The binder covers the edge of a β-sheet, with neighboring helices and loops, on a resolvase HTH domain-containing protein from Vagococcus. All structures and outcomes here are computed, and none has been tested experimentally.

The target, possibly one domain of the protein: MLIGFVRDNTKETALTKVCDVVIEHDEHRSIVDDLVSFVEKYHEHQLILPSNYELKIQLVQLLPVLEKAHDYQIIINFSDKQLFPLMSAEEHFTYLLRLARQEKSVMSHRSKDAITELKEQGKPIGRPTITEDLMQRIKVLYHERGHSIRDVSAICEVSVGTVHKYATGTSSAS

The starting 65-residue minibinder: NRLSAKDERRVIAQAQAVIRFLRRKGAKRLTPTINVADWIAIVDIDGEEEDGSTIRIRFIPKFPN

This is the structural model for those sequences.
């Protein structure tokens, strides 16, 4: 089957007309975590995604999704290749995977440089305690920005268990 | 507004096939909803994954000419 993924089925999408079935994003998960699960569950089928623009995430955030597909030795088709309409699906997937890997490496170096600069200024380097501000930042990164649990853990420098607790745990609003 | 009896059977058969597929993937409590407009039929299937999360699927039934 050709299986698609969308953020929101309430609007007509080109994917619904092309695919055999379209799976809607589960709002209780980040878009990236849901996409990793989508690849894991349906990797035996042909998979098609909207662009990272339509998913409202950065290309580097797709890296866990692209790596999962790569680990299964499959490609992901994109309904909109944006600036690369003449690339084959395989060429386009490989290109995006390489770009996402490169951007991840750049971000890693910039984070190290920022820490070195803070140490040179004599500013404290430490993990924040579990405060209201940290909990809110975890929720924003996970739900609004769509980062995976693992990426939020790395960004906030807390355990994946802590991220899971505050991103997917009970809020007073159900 | 209304599908022919033949097209209605095709929609039901296609929805049943998708439900069987989703059950093989572990989904449960699968509820199909068929919406017919002048130009297209749309099937939505709502259900539950094994971990209690929601699954929502949409497709447009195929009608050969």
């Amino acid at each position: 089957m050709l299986i698609g993924f969308v953020r929101d089925n309430t609007k007509e999408t080109a994917l619904t007309k092309v695919c055999d079935v379209v799976i809607e994003h589960d709002e209780h998960r980040s878009i990236v975590d849901d996409l990793v699960s989508f690849v894991e569950k349906y990797h035996e089928h042909q998979l098609i995604l909207p662009s990272n623009y339509e998913l409202k995430i950065q290309l580097v955030q797709l890296l866990p999704v692209l790596e999962k597909a790569h680990d299964y030795q499959i490609i992901i088709n994109f309904s909109d290749k944006q600036l690369f309409p003449l690339m084959s699906a395989e060429e386009h997937f490989t290109y995006l995977l390489r770009l996402a890997r490169q951007e991840k490496s750049v971000m890693s170096h910039r984070s190290k440089d920022a820490i070195t600069e803070l140490k040179e200024q004599g500013k404290p380097i430490g993990r924040p305690t579990i405060t209201e501000d940290l909990m809110q930042r975890i929720k924003v990164l996970y739900h609004e920005r769509g980062h995976s649990i693992r990426d939020v853990s790395a960004i906030c420098e807390v355990s994946v268990g802590t991220v899971h607790k505050y991103a997917t745990g009970t809020s007073s609003a159900s | 507004n209304r599908l022919s009896a033949k097209d209605e059977r095709r929609v039901i058969a296609q929805a049943q096939a998708v439900i069987r597929f989703l059950r093989r993937k572990g989904a449960k409590r699968l509820t199909p909803t068929i919406n017919v407009a002048d130009w297209i039929a749309i099937v939505d299937i709502d259900g539950e994954e094994e971990d209690g999360s929601t699954i929502r699927i949409r497709f447009i039934p195929k009608f050969p000419n």

Every change is made to the binder. Each design is built on and compared with the template, the best design so far.

## Design 1: Arg56Gln

Arg56, in the binder's third strand, pairs backbone to backbone with target Glu24 and rests against it. Is Arg56Gln worth synthesizing for tighter binding?

No, it is predicted to bind worse. Glutamine keeps both interactions, so the contacts do not explain the drop. Losing a positive charge near the glutamate may contribute.

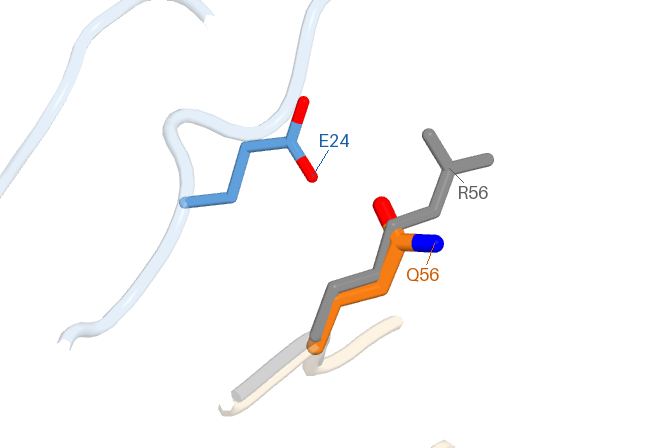
Arg56Gln beside target Glu24, with the old side chain gray, the new one orange and target residues blue. These views use one predicted model apiece and draw its polar contacts as dashes; the text goes by what most predictions agree on, which may be fewer bonds.

## Design 2: Phe59Trp + Lys62Gln

Phe59, in the same strand, lies against target Val21, while loop residue Lys62 has no lasting target contact. In which direction does Phe59Trp + Lys62Gln push binding?

Sharply downward in the prediction, with no reliable bound arrangement. Tryptophan may be too bulky here, but neither change is tested alone.

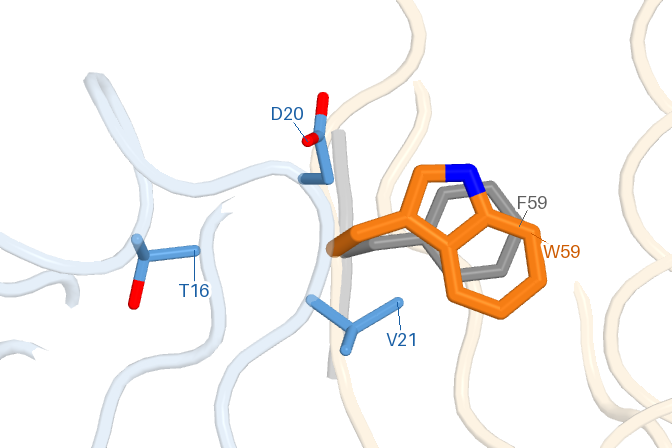
Phe59Trp with target Thr16, Asp20 and Val21.

## Design 3: Ser53Ala

Ser53, early in the third strand, only grazes target Asp26 and Arg29. Is the effect of Ser53Ala on affinity positive, negative or null?

Strongly negative, as modelled: the binder no longer docks convincingly. Such light contacts hardly explain this, though the hydroxyl may matter as a hydrogen-bond donor beside this polar target loop.

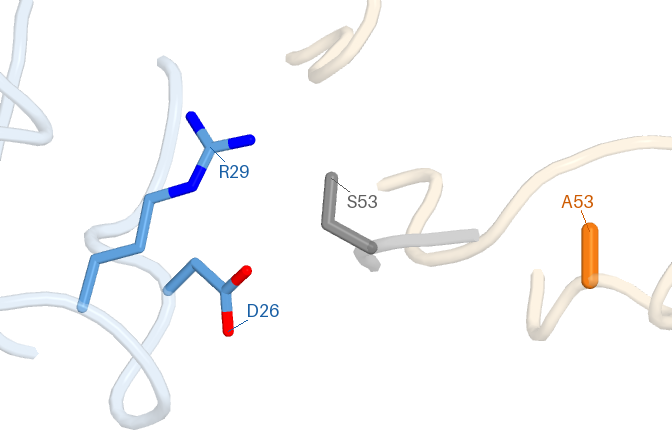
Ser53Ala laid onto the template's pose, near target Asp26 and Arg29.

## Design 4: Phe21Leu + Glu49Asp

Phe21, on the binder's first helix, nestles against target Met1, Ile3, Tyr42 and His45. Glu49, in its second strand, forms a salt bridge with target Lys41. Is Phe21Leu + Glu49Asp a stronger binder?

No, it is predicted to be weaker. Asp49 keeps the salt bridge and leans on Lys41, but Leu21 reaches only Met1, and binder Lys25 loses touch with target Tyr42. Poorer filling of the ring's site is the likelier cause, although the changes are not separated.

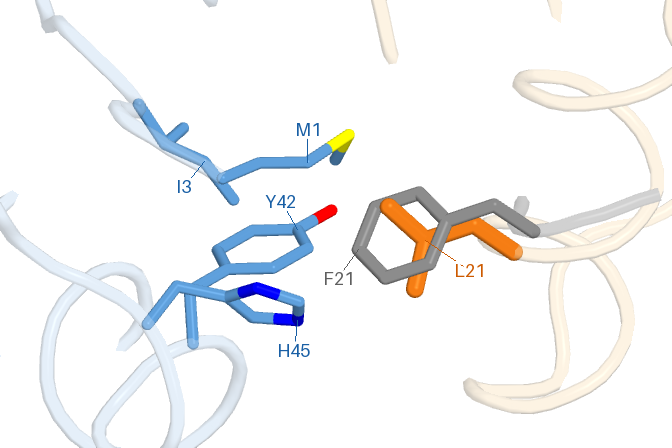
Phe21Leu with target Met1, Ile3, Tyr42 and His45.

## Design 5: Asp51Gln

Asp51, in a binder loop, forms a salt bridge with target Arg29. Is Asp51Gln worth making for a tighter grip?

No, it is expected to bind far worse, and its placement becomes uncertain. Neutral glutamine cannot form a salt bridge, which suggests that the charge pair anchors this loop.

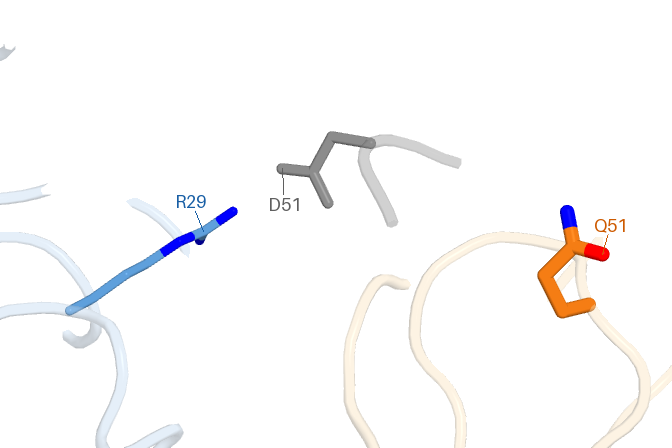
Asp51Gln laid onto the template's pose, near target Arg29.

## Design 6: Thr54His

Thr54, in the third strand, brushes target Asp26. Which way does Thr54His move binding?

Nowhere; predicted binding stays about level. Histidine also just brushes Asp26, so neither side chain seems to contribute much. The template keeps threonine.

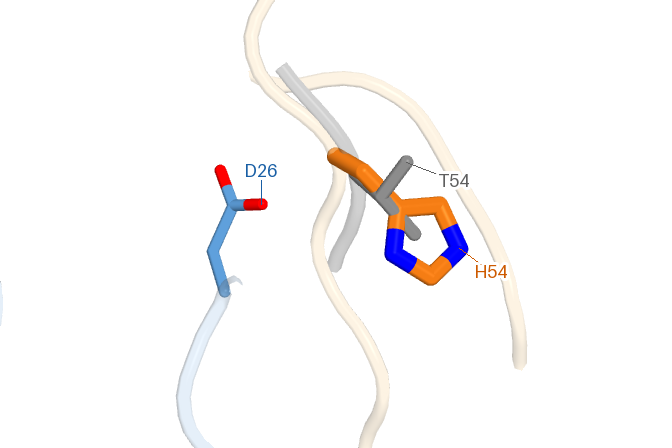
Thr54His beside target Asp26.

## Design 7: Ile60Gln + Lys62Glu

Ile60, in the loop after the third strand, sits against target Thr16 and Lys17. Lys62 has no steady partner. Is the effect of Ile60Gln + Lys62Glu positive, negative or null?

Essentially null in the prediction. Gln60 only skims the same residues, and Glu62 lands near the like charge of target Asp20. Both look unfavorable, so this end of the interface may be forgiving. Neither change is kept.

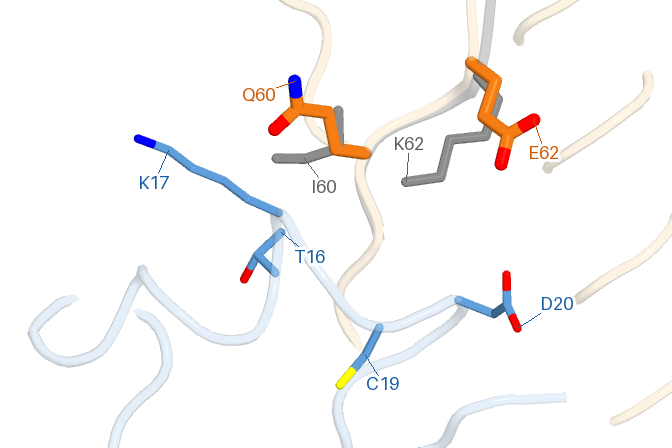
Ile60Gln + Lys62Glu with target Thr16, Lys17, Cys19 and Asp20.

## Design 8: Ser53Asp + Arg58Gln

Ser53 lightly touches target Asp26 and Arg29. Arg58, farther along the strand, lies against target Asn9 and Thr16, hydrogen-bonds to Asn9's backbone and pairs its own backbone with target Val22. Does Ser53Asp + Arg58Gln bind more strongly?

No, it is predicted to be far weaker, with no dependable docking. Aspartate may be repelled by Asp26, and glutamine may fall short of Asn9. Either or both could be responsible.

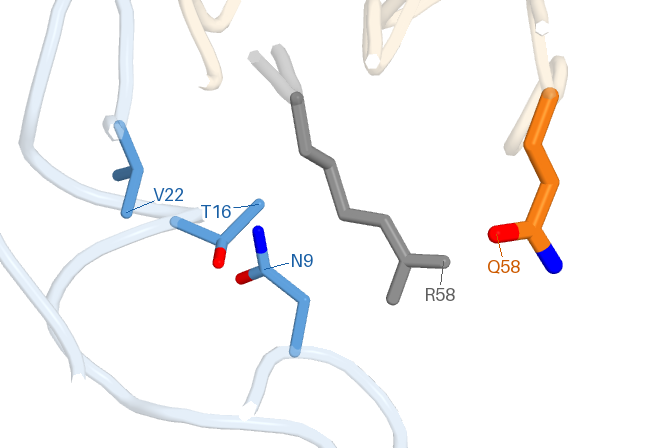
Arg58Gln laid onto the template's pose, with target Asn9, Thr16 and Val22.

## Design 9: Arg58Met

Here Arg58, with its contacts to target Asn9, Thr16 and Val22, changes alone. Is Arg58Met worth synthesizing?

No, it is expected to bind worse. Methionine preserves the backbone pairing and touches target Asn9, Glu12 and Val22, but loses Thr16 and the hydrogen bond to Asn9. This spot appears to prefer a long side chain with a polar, positive tip.

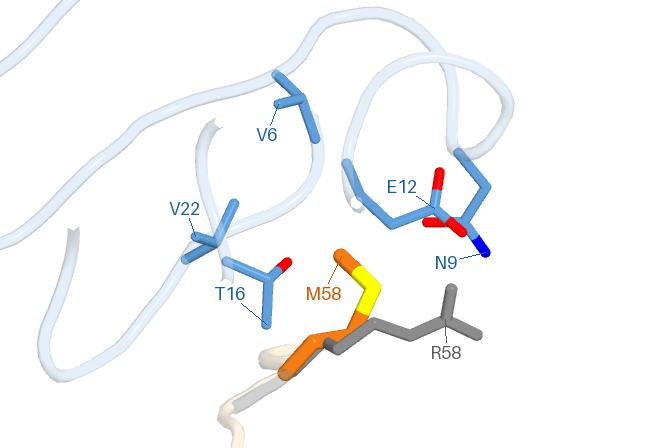
Arg58Met with target Val6, Asn9, Glu12, Thr16 and Val22.

## Design 10: Ile57Val

Ile57, midway along the third strand, rests on target Val21 and Ile23. In which direction does Ile57Val push binding?

Upward, by prediction, and this design becomes the template. Valine touches the same residues, so its contacts do not explain the gain. A smaller side chain that is still hydrophobic and β-branched may let the strands settle together more comfortably.

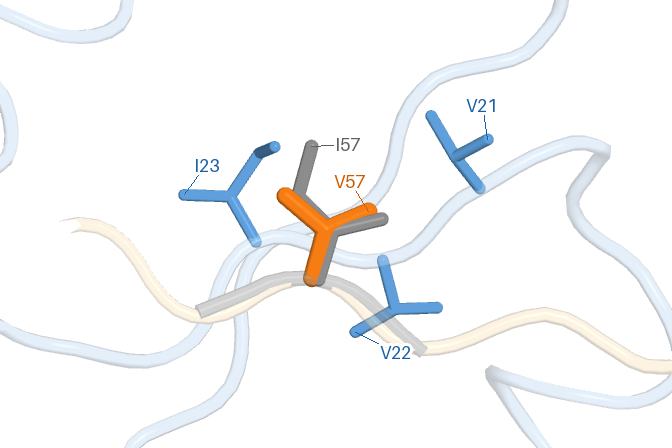
Ile57Val with target Val21, Val22 and Ile23.

## Design 11: Ser53Ala

In the Val57 template, Ser53 hydrogen-bonds to target Arg29. Is the effect of Ser53Ala now positive, negative or null?

Strongly negative again in the model, which cannot place the binder with confidence. Alanine cannot make that bond, strengthening the case for a polar side chain here.

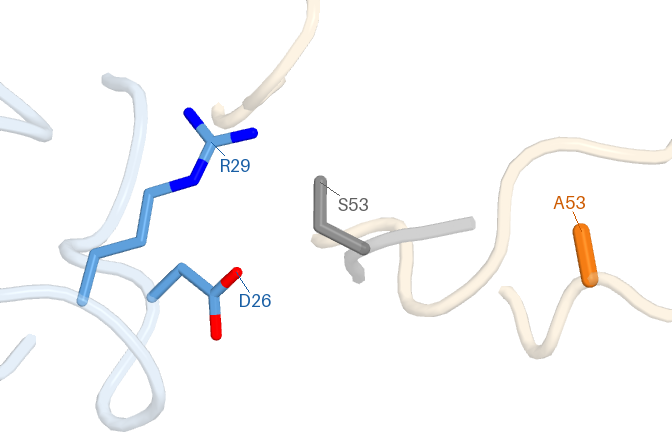
Ser53Ala laid onto the Val57 template's pose, near target Asp26 and Arg29.

## Design 12: Ser53Pro

The same serine, bonded to target Arg29, now becomes proline. Is Ser53Pro a stronger binder?

No, it is predicted to be much weaker, without a trustworthy complex. Proline also lacks the hydroxyl, and its rigid ring may distort the start of the strand.

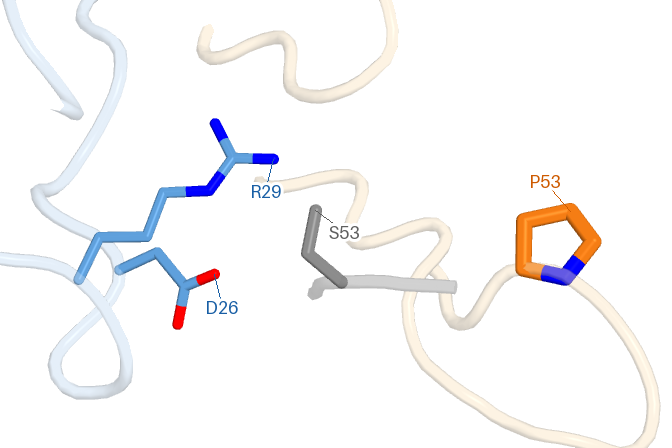
Ser53Pro laid onto the template's pose, near target Asp26 and Arg29.

## Design 13: Val57Glu

Val57 covers target Val21 and Ile23. Would Val57Glu be worth making for tighter binding?

No, computed binding is far worse, and no clear docking emerges. Burying a carboxylate against these hydrophobic side chains probably costs the glutamate its water without offering a compensating partner.

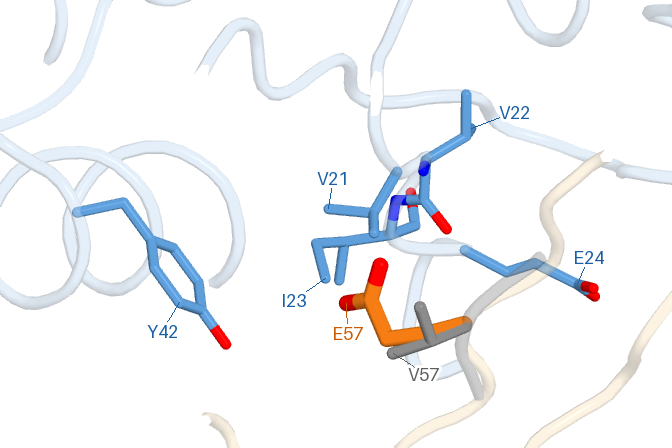
Val57Glu laid onto the template's pose, with target Val21, Val22, Ile23, Glu24 and Tyr42.

## Design 14: Leu22Phe

Leu22, on the binder's first helix, just reaches target Tyr42. Which way does Leu22Phe move binding?

Upward in the prediction, making this the template. The ring lies against target Val21, Ile23 and Tyr42, apparently filling hydrophobic space that leucine leaves open. The gain comes even though binder Val57 loses contact with Ile23 and Ser53 loses its bond to target Arg29.

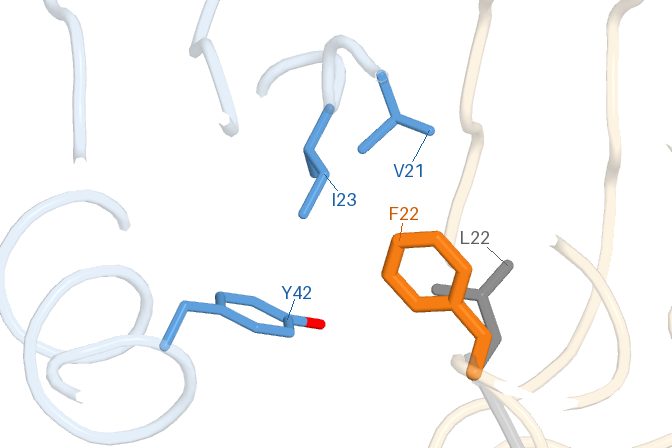
Leu22Phe with target Val21, Ile23 and Tyr42.

## Design 15: Ala27Val + Ser53Arg

Ala27, in a binder loop, has no lasting target contact, and Ser53 is back to grazing target Asp26 and Arg29. Is the effect of Ala27Val + Ser53Arg positive, negative or null?

Positive, as computed, and both changes enter the template. Val27 still has no steady partner. Arg53 forms a salt bridge with target Asp34, hydrogen-bonds to the backbone of target Glu24 and lies against Asp26 and Arg29, despite the latter's like charge.

Nearby, binder Glu49 gains contact with target Lys41 and a hydrogen bond to Tyr42, while binder Asp51 adds a salt bridge to Lys41. Binder Phe21 loses Tyr42. The richer polar network is a plausible cause, but this design alone cannot assign credit.

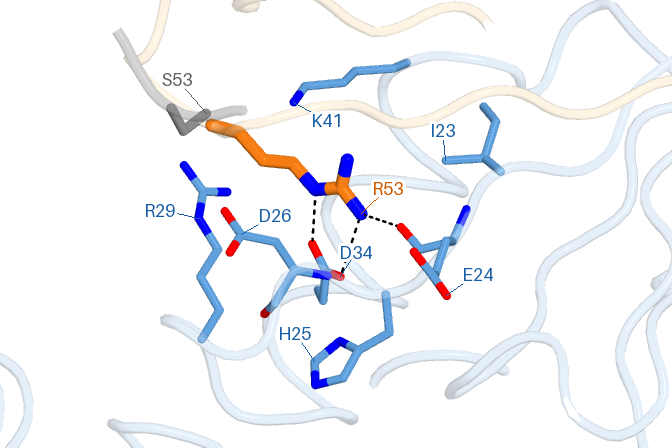
Ser53Arg with target Ile23, Glu24, His25, Asp26, Arg29, Asp34 and Lys41.

## Design 16: Phe22Ala

Phe22 sits against target Val21, Ile23 and Tyr42. Does Phe22Ala bind more strongly?

No, it is predicted to be far weaker, and its position on the target becomes unreliable. A methyl group presumably leaves the hydrophobic site empty, consistent with phenylalanine's advantage over leucine.

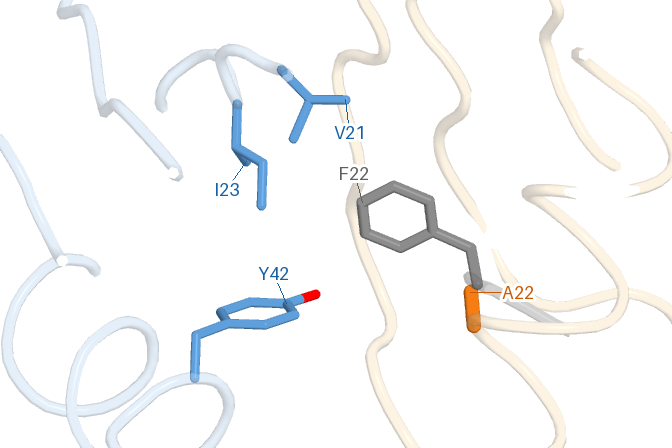
Phe22Ala laid onto the template's pose, with target Val21, Ile23 and Tyr42.

## Design 17: Arg53Ser

Arg53 engages target Glu24, Asp26, Arg29 and Asp34. Is Arg53Ser, with Val27 retained, worth synthesizing?

No, it is expected to bind worse. Serine only skims Asp26 and Arg29, and the contacts that binder Glu49 and Asp51 gain in design 15 disappear. This isolates arginine's contribution and suggests that its reach and charge organize the surrounding network. Val27's own effect remains unknown.

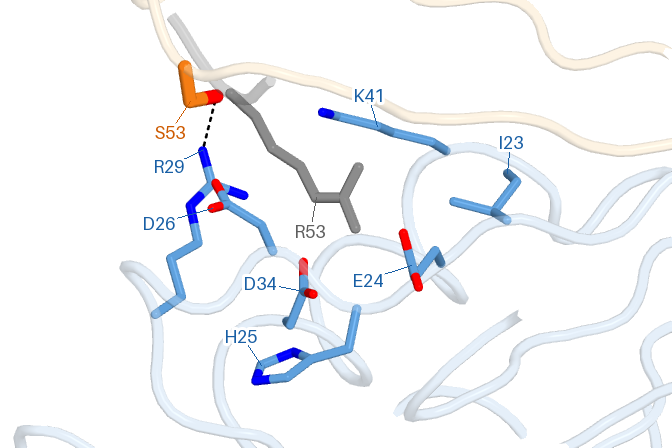
Arg53Ser with target Ile23, Glu24, His25, Asp26, Arg29, Asp34 and Lys41.

## What the target wants

The best is design 15, carrying Leu22Phe + Ala27Val + Ser53Arg + Ile57Val. It has a confidently modelled interface and is predicted to bind far better than the start.

Its sequence: NRLSAKDERRVIAQAQAVIRFFRRKGVKRLTPTINVADWIAIVDIDGEEEDGRTIRVRFIPKFPN

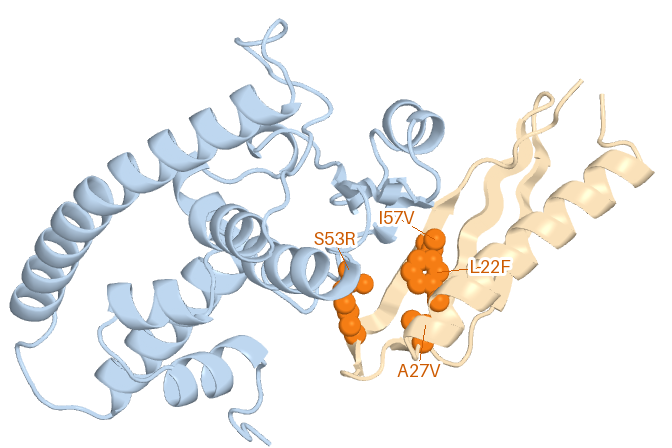
The final complex, with the target pale blue, the binder pale orange and side chains that differ from the start as orange spheres.

The predictions favor a binder strand paired with the target's edge, through the backbones of binder positions 56 and 58 to target Glu24 and Val22. Arginine does best among the residues tried at both.

They also favor close hydrophobic cover of target Val21, Ile23 and Tyr42, with a large aromatic ring at binder position 22 and a compact valine at 57. Binder Val18, Ile55 and Phe59 complete that cover, and Phe21 extends it toward target Met1, Ile3 and His45.

Beside this patch, the predictions favor complementary charges: acidic binder residues at 49 and 51 facing target Lys41 and Arg29, and a long, positive hydrogen-bond donor at 53 reaching target Asp34.

The modelled results argue against a charge at binder position 57, a tiny side chain at 22, neutralizing 51, and alanine or proline at 53. Leucine at 21, tryptophan at 59 and aspartate at 53 are suspect, though each appears only alongside another change. Positions 54 and 60 seem more tolerant.